# A nanobody against a bacterial ABM domain protein

The target is an ABM domain-containing protein from bacteria.

Target sequence: MVDNCVSIHPYFVIKPGCSDQFREVCKKFISKTSSEQGCLYYGFSFAGHQAFCREGYVDADAALLHLDNVGVVIQEALQYAEIERLEIHGNADQLDILKEKVAALNPVLFTLEQGFRH

Starting nanobody: QVQLVETGGGLVQPGGSLRLSCTASGFTDYFVIMNWVRQAPGKGLEWLSGIFTSNGNTYYADSVKGRFTISRDNAKNTLYLQMNSLQPDDTAVYFCARSGAFTPRGEYDYWGQGTQVTVSS

Computed backbone of the complex, before any changes:
């Protein structure tokens, strides 16, 4: 079975005193993302002043549309947090579709080799 | 390699207008912000405006909102800043600068050489 899911793994570090403001920005992310037909799952998880977005898209094109859709919200988030690390995971074909377009975001690309998705 | 070249600066009277241009050469990445930044004499850098290359969304500093308009001509790979209602405190060197869409404001990887704008009666 071919798994074309592309997952995006942003690791945020919330700036001192900015926890409430960052959480308000998360609501904007959720609001803009909730209408995306290609979004499979989307949620923010927290560990102290660290935050992560657990997010997956049906394919690379859906992931690119998401990045377009939330670009303005990302800039707002960067007032209250830094992105410590960005990873994008997907099979080789899907990563080939997006890699040139996302290069300026400096992601680490993880090629999916083994696994499944129900 | 991306190169950025600003033009359109000059001397203008208070209340006047100028349009700055920034021509990019080389390949432009998809998820970047093209920005206008200025430096007044004896002062630090001030971010003014930005535009996302992927979707055309624009952003403005409060100090210039309503007076300045950023735009981009995709076919000519040219960034513009329309500046209206100019005042003496708008006197500065104006730079075109690029940042990644996920990098903090103020972290630019390519800069132009700048163009002087002087507002004086």
């Amino acid at each position: 079975m071919v798994d074309n899911c592309v997952s995006i793994h942003p690791y945020f570090v919330i700036k001192p005193g900015c926890s409430d403001q960052f959480r308000e920005v998360c609501k904007k992310f959720i609001s803009k993302t909730s209408s995306e037909q290609g979004c499979l799952y989307y949620g923010f998880s927290f560990a102290g002043h660290q935050a992560f977005c657990r997010e997956g898209y049906v394919d690379a094109d859906a992931a690119l549309l998401h990045l377009d859709n939330v670009g303005v919200v990302i800039q707002e988030a960067l007032q209250y947090a830094e992105i410590e690390r960005l990873e994008i995971h997907g099979n080789a074909d899907q990563l080939d579709i997006l890699k040139e377009k996302v290069a300026a975001l400096n992601p680490v690309l993880f090629t999916l080799e083994q696994g499944f998705r129900h | 390699q991306v190169q950025l070249v600003e033009t359109g600066g000059g001397l203008v009277q208070p209340g006047g207008s100028l349009r700055l241009s920034c021509t990019a050469s080389g390949f432009t990445d998809y998820f970047v912000i093209m920005n206008w930044v200025r430096q007044a004499p004896g002062k630090g850098l001030e971010w003014l405006s930005g535009i996302f290359t992927s979707n055309g969304n624009t952003y403005y500093a409060d100090s210039v909102k309503g007076r300045f308009t950023i735009s981009r001509d995709n076919a000519k790979n040219t960034l513009y800043l329309q500046m209206n209602s100019l005042q003496p405190d708008d006197t500065a060197v104006y730079f075109c600068a690029r940042s990644g869409a996920f990098t903090p404001r103020g972290e630019y990887d390519y800069w132009g050489q700048g163009t002087q704008v002087t507002v004086s009666s």

The site is mostly helical, taking in target residues from L64 to Q79 and from K101 to L105, along with strand residues I83 and L86. Numbering runs sequentially along each chain rather than by an antibody scheme. All structures and binding effects here are computed, not measured, and may be mistaken. Each mutant is compared with the parent, the best design at that point.

## CDR1 and CDR2 along the helices

Mutant 1 swaps Y to L at position 30 and S to G at position 54. Predicted affinity shows a steep decline from the parent. In the parent, binder Y30 rests against target K101 and binder S54 hydrogen-bonds to target D68. Glycine has no hydroxyl to offer, but the mutant cannot be placed reliably, so its contacts are unknown. Neither swap is kept.

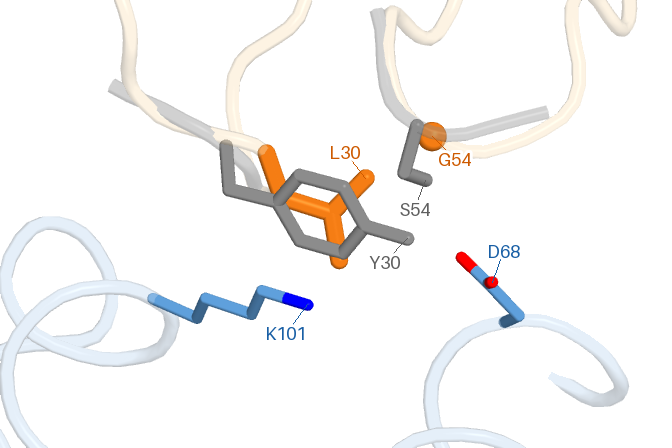
Y30L and S54G are laid onto the parent's pose near target D68 and K101, with old side chains gray, new ones orange and target residues blue. In every panel, a dashed line is a polar contact in that particular model; the text counts only contacts that most of the models share.

Mutant 2 swaps F to L at position 31 and S to N at position 54. In modelled binding, the advantage goes to the parent. Binder F31 lies among target L64, L67, D68, K101, V102 and L105, a largely nonpolar patch that leucine may fill less well. The hydrogen-bonding serine changes too, and the mutant's position on the target is uncertain, so the cause stays open.

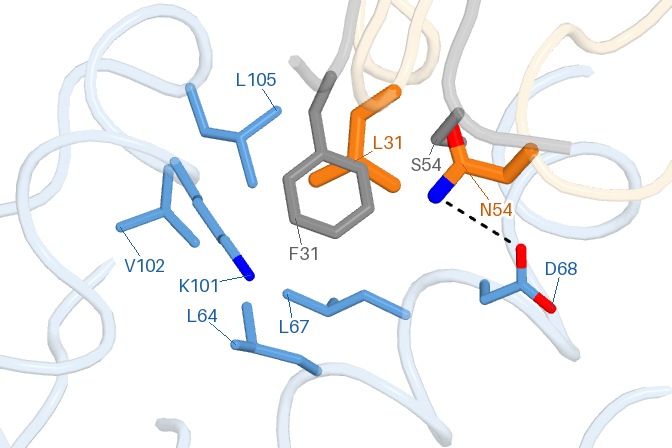
F31L and S54N are shown with target L64, L67, D68, K101, V102 and L105.

Mutant 3 swaps N to E at position 57. With this swap in place, predicted binding rises. The asparagine only grazes target V72, whereas the glutamate sits against it and forms a salt bridge with target K32. Extra reach and a negative charge facing the lysine probably account for the gain. This mutant becomes the parent.

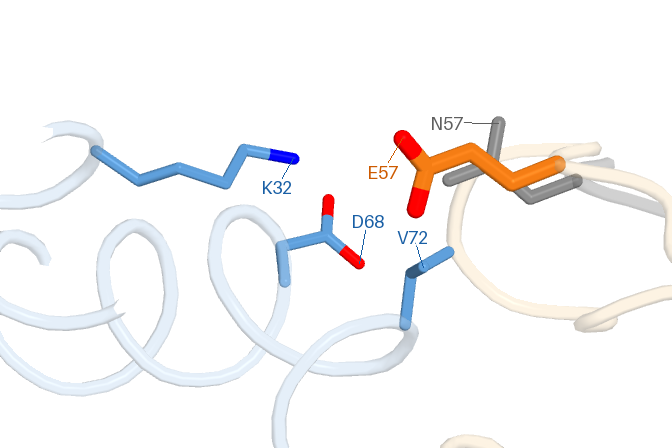
N57E is shown with target K32, D68 and V72.

Mutant 4 swaps F to L at position 52 and T to S at position 103. The computed binding outlook is likely negative. Binder F52 covers target G71, V72 and Q75, while leucine reaches only G71. Binder T103 makes a backbone hydrogen bond to target Q75, while serine merely brushes target Q75 and L78. A flat ring plausibly suits the helix surface that a glycine leaves open, though the two swaps are not separated here.

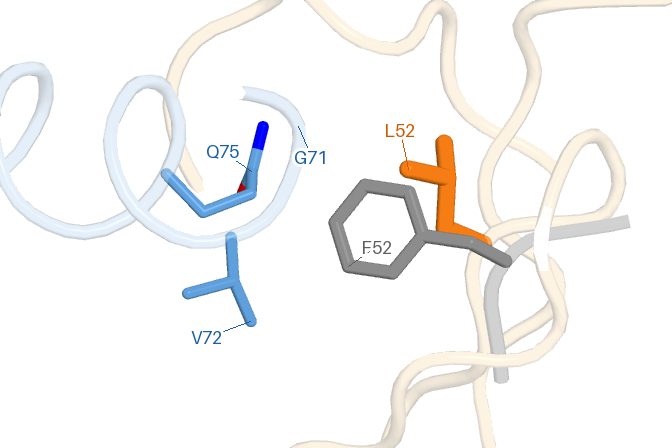
F52L is shown with target G71, V72 and Q75.

Mutant 5 swaps Y to D at position 30. By the model's reckoning, it is a far weaker binder than the parent. Aspartate still touches target K101, as tyrosine does, but no salt bridge appears, and binder F52 loses its contact with target V72. An opposite charge near the lysine seems a poor substitute for a broad aromatic surface.

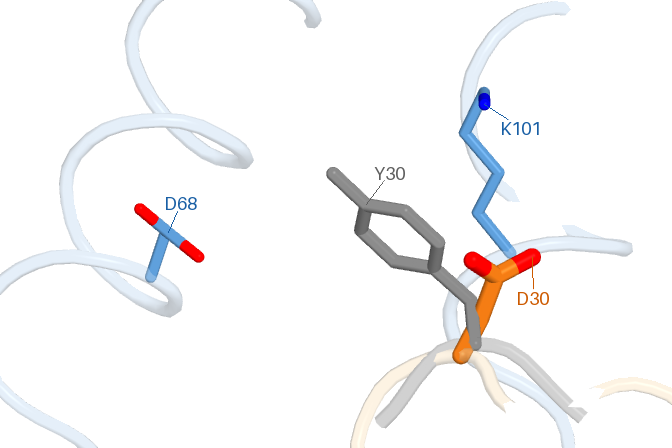
Y30D is shown with target D68 and K101.

Mutant 6 swaps Y to K at position 30. The predicted verdict on binding is much worsened. The tyrosine's packing against target K101 gives way to a hydrogen bond between the two backbones, and binder F52 again loses target V72. With both charges faring badly, the missing ring is a likelier explanation than the sign of the charge. Mutant 3 remains the parent.

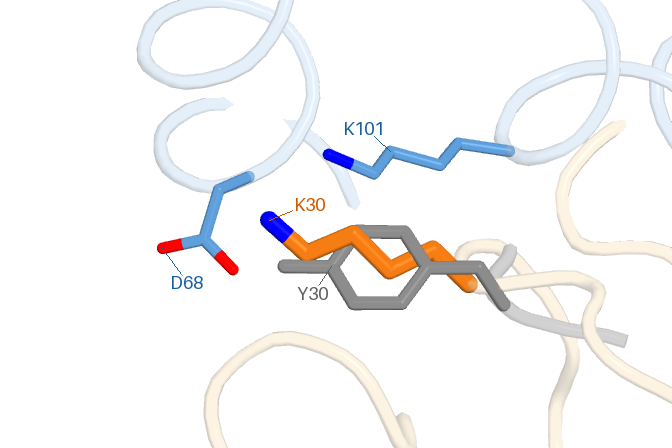
Y30K is shown with target D68 and K101.

## CDR3 and the loops around target D68 and Q75

Mutant 7 swaps A to M at position 101 and T to S at position 103. Predicted affinity improves over the parent. Both positions keep their backbone hydrogen bonds to target Q75, and methionine adds contact with target L67, G71 and L105, which alanine does not reach. That nonpolar burial may explain the gain, although the swap is not tested alone. The salt bridge from binder E57 to target K32 drops out of this structure. Both swaps carry forward.

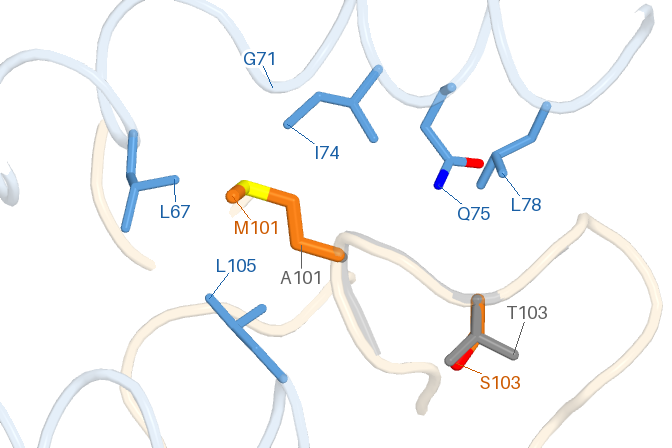
A101M and T103S are shown with target L67, G71, I74, Q75, L78 and L105.

Mutant 8 swaps F to M at position 52, E to N at position 57 and M to A at position 101. The parent holds a large advantage in computed binding. Binder M52 keeps target G71 but loses V72 and Q75. Binder N57 hardly reaches target V72, and binder A101 retains only its backbone bond to target Q75. Elsewhere, binder F31 loses target K101, and binder Y59 loses a hydrogen bond to target Q75. Contact thins across all three loops, so the cost may be shared.

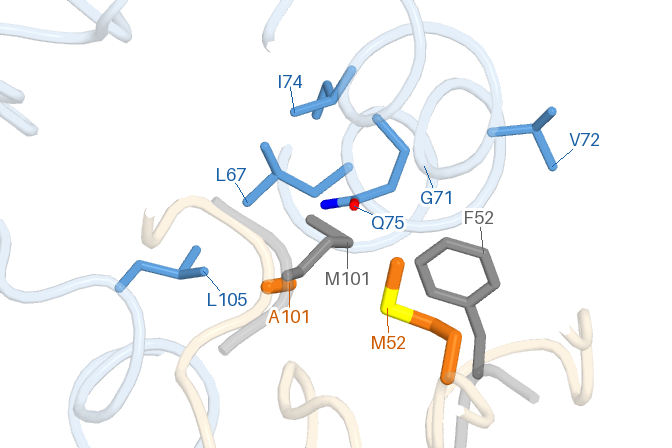
M101A and F52M are shown with target L67, G71, V72, I74, Q75 and L105.

Mutant 9 swaps Y to K at position 30, now in the mutant 7 background. With lysine in place, predicted binding falls. In this parent, binder Y30 both lies against target K101 and hydrogen-bonds to target D68. Lysine loses the bond and only skims target K101. The salt bridge between binder E57 and target K32 returns, apparently without making up the difference.

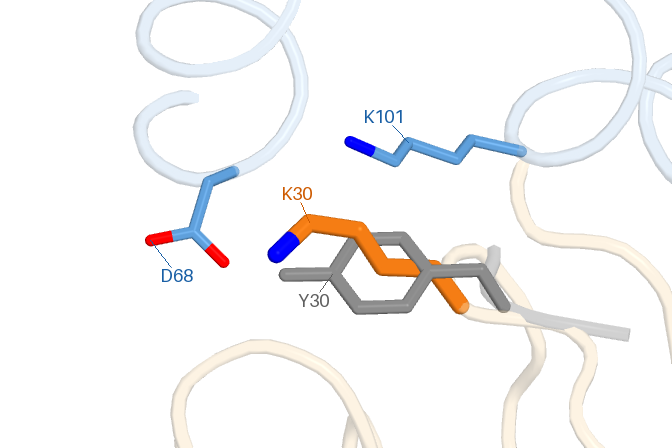
Y30K is shown beside target D68 and K101.

Mutant 10 swaps S to A at position 54 and Y to H at position 59. The modelled outlook for binding is likely negative. Alanine cannot make the serine's hydrogen bond to target D68, and histidine trades the tyrosine's bond and packing with target Q75 for contact with target V72. Binder N55 gains packing with target D68, as does binder M101 with target I74. The pair of lost hydroxyls appears to matter more, and mutant 7 remains the parent.

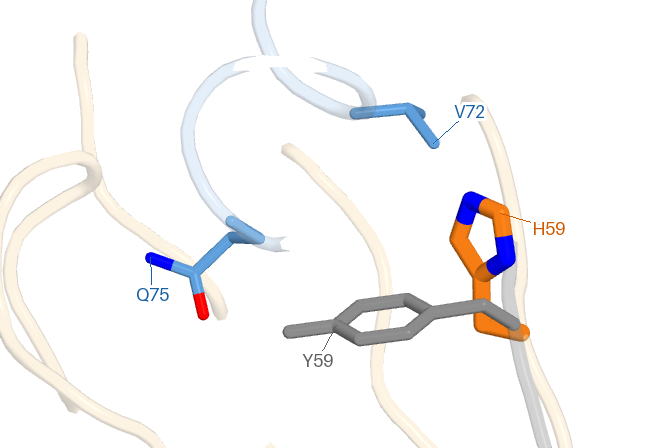
Y59H is shown with target V72 and Q75.

## The nonpolar surface between helices and strands

Mutant 11 swaps M to Y at position 101, F to M at position 102 and S to K at position 103. The model rates it a stronger binder than the parent. Binder Y101 keeps the methionine's contacts, adds target I74, and hydrogen-bonds to the backbone of target L67 and G71. Binder M102 gives up target L67 but holds I74, I83, L86 and L105, and binder K103 preserves the backbone bond to target Q75. A ring tipped with a hydroxyl seems well matched to nonpolar side chains beside accessible backbone, but the credit belongs to the three swaps together. All carry forward.

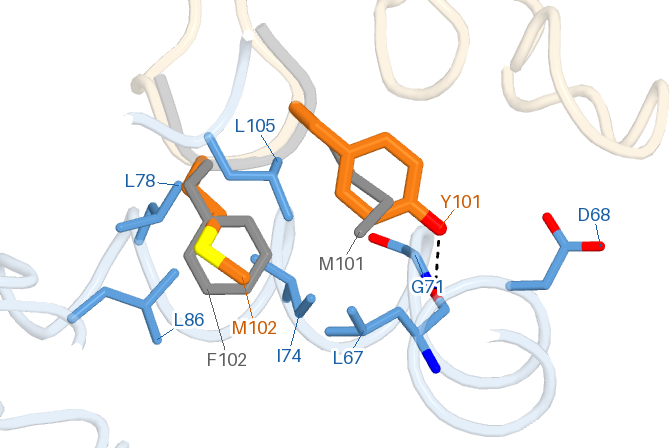
M101Y and F102M are shown with target L67, D68, G71, I74, L78, L86 and L105.

Mutant 12 swaps E to Q at position 57, Y to S at position 59 and M to I at position 102. The computed verdict is that binding holds about steady. Glutamine stays against target V72 but lacks the salt bridge this parent makes with target K32. Serine loses target Q75 and finds no lasting partner, while isoleucine keeps target I83, L86 and L105 without I74. The contacts do not explain why these losses cost so little. The parent is unchanged.

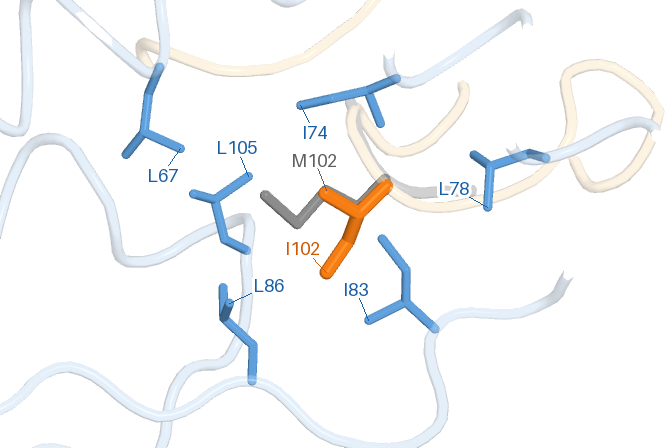
M102I is shown with target L67, I74, L78, I83, L86 and L105.

Mutant 13 swaps F to M at position 31. Predicted affinity declines from the parent. Methionine retains target L67 and L105 but lets go of L64, D68, K101 and V102. This lone swap suggests that the patch needs more than hydrophobicity: a wide, rigid ring spans both helical segments more fully than a flexible chain.

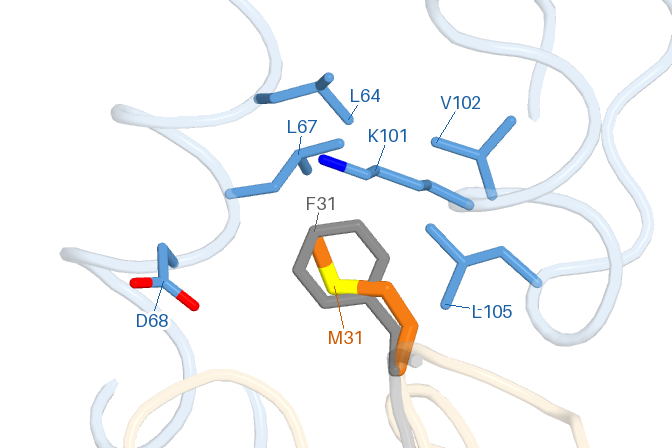
F31M is shown with target L64, L67, D68, K101, V102 and L105.

Mutant 14 swaps S to Q at position 54, G to S at position 100 and Y to R at position 101. Modelled binding favors the parent by a wide margin. There, binder S54 bonds to target D68, binder G100 just meets target Q75, and binder Y101 nestles against target L67, G71, I74 and L105. No trustworthy placement emerges for the mutant. Putting a charge in the tyrosine's nonpolar surroundings could be costly, but the other swaps may contribute.

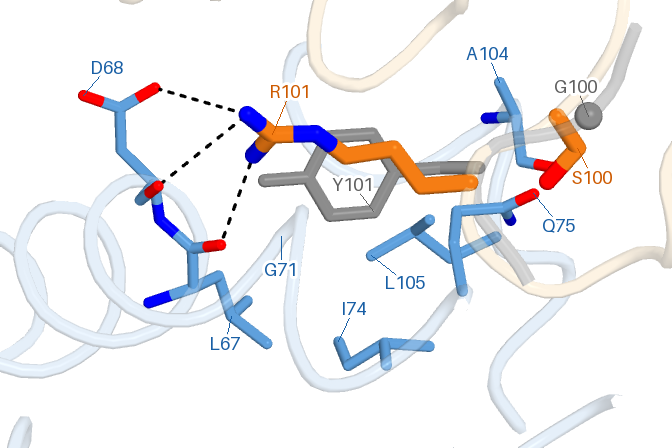
Y101R and G100S are shown with target L67, D68, G71, I74, Q75, A104 and L105.

## Side-chain packing across the three loops

Mutant 15 swaps Y to M at position 30 and F to R at position 52. With both in place, predicted binding falls sharply. The parent sets one ring against target K101 and the other across target G71, V72 and Q75. The mutant's arrangement is too uncertain to read contacts from, though the outcome agrees with the earlier mutants that remove either ring.

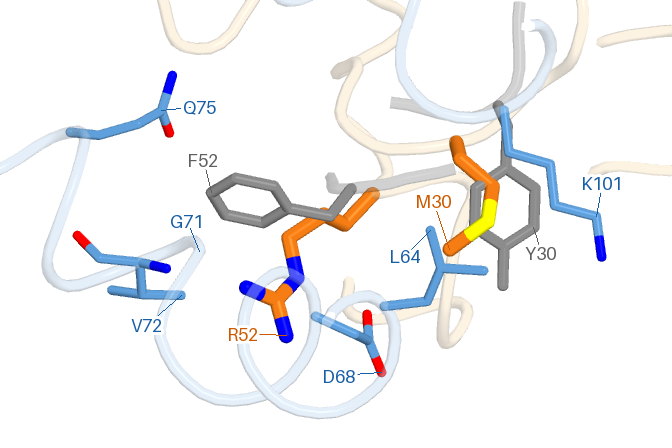
F52R and Y30M are shown with target L64, D68, G71, V72, Q75 and K101.

Mutant 16 swaps M to W at position 102 and K to T at position 103. The predicted binding outlook is strongly negative. Tryptophan keeps all the methionine's partners and adds target P10, while threonine retains the backbone bond to target Q75. The contacts alone do not account for the drop. The bulky indole may crowd the site, or the branched threonine may alter the loop.

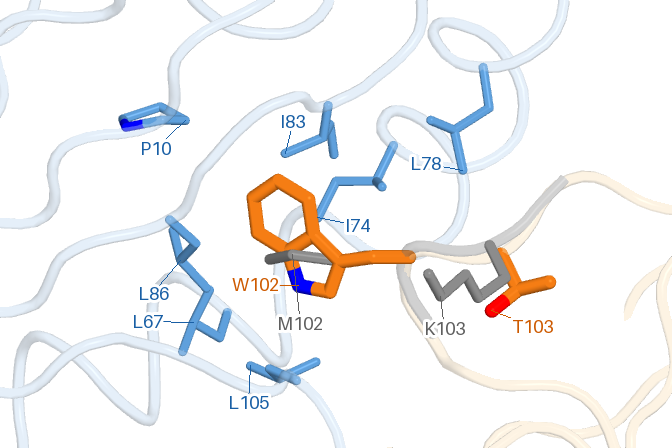
M102W and K103T are shown with target P10, L67, I74, L78, I83, L86 and L105.

Mutant 17 swaps F to M at position 31, I to Q at position 33 and Y to N at position 101. By the model's estimate, it binds far more weakly than the parent. Binder M31 loses only target K101 this time, and binder Q33 meets target Q75 as isoleucine does. Binder N101 keeps just the backbone bond to target Q75, shedding the tyrosine's packing and other hydrogen bonds. Binder Y59 gains target V72, but binder D29 and F52 lose target A104 and Q75, respectively. The swap at 31 is unfavorable alone, and the smaller polar residue at 101 probably adds to the cost.

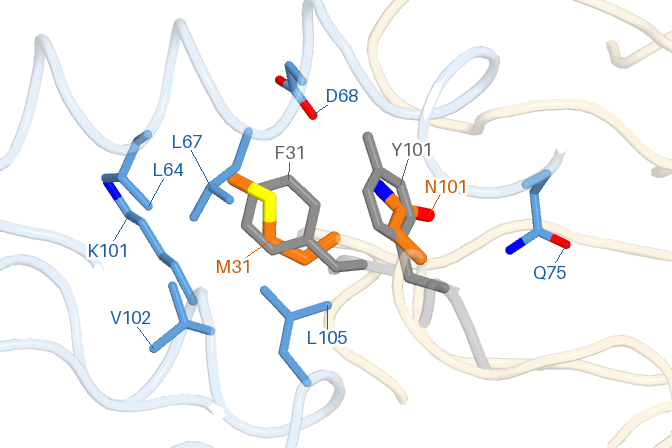
F31M and Y101N are shown with target L64, L67, D68, Q75, K101, V102 and L105.

## The whole interface

The best design overall is mutant 11, which is predicted to bind far better than the start, with moderate confidence in its modelled interface. Its net swaps are N to E at position 57, A to Y at 101, F to M at 102 and T to K at 103.

Final nanobody: QVQLVETGGGLVQPGGSLRLSCTASGFTDYFVIMNWVRQAPGKGLEWLSGIFTSNGETYYADSVKGRFTISRDNAKNTLYLQMNSLQPDDTAVYFCARSGYMKPRGEYDYWGQGTQVTVSS

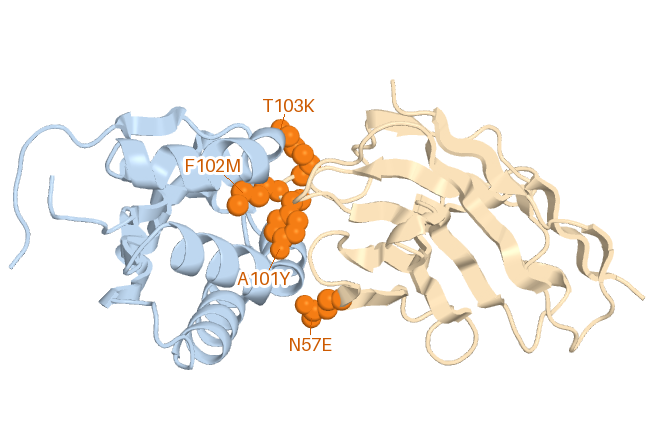
The final complex is shown with the target pale blue, the binder pale orange and the side chains that differ from the start as orange spheres.

The predictions favor aromatic rings laid against this target's helices: binder Y30 on target K101, binder F31 in the patch around target L67 and L105, and binder F52 over target G71 and V72. Single swaps support the first two, while the evidence for F52 comes from combined swaps. In CDR3 they favor a large, uncharged side chain at 101, with tyrosine offering both packing and bonds to the target backbone. Beside it, a hydrophobic residue such as methionine at binder position 102 reaches target I83 and L86.

Among the polar contacts, the favored designs keep binder S54 facing target D68 and the CDR3 backbone bonded to target Q75. Glutamate at binder position 57, near target K32, is preferred to asparagine, although its salt bridge and binder Y59 both appear dispensable in one combination. The predictions argue against trading the CDR1 and CDR2 rings at 30, 31 and 52 for charged or slimmer side chains. With less certainty, since other swaps accompany them, they also disfavor alanine, asparagine or arginine at binder position 101 and tryptophan at 102.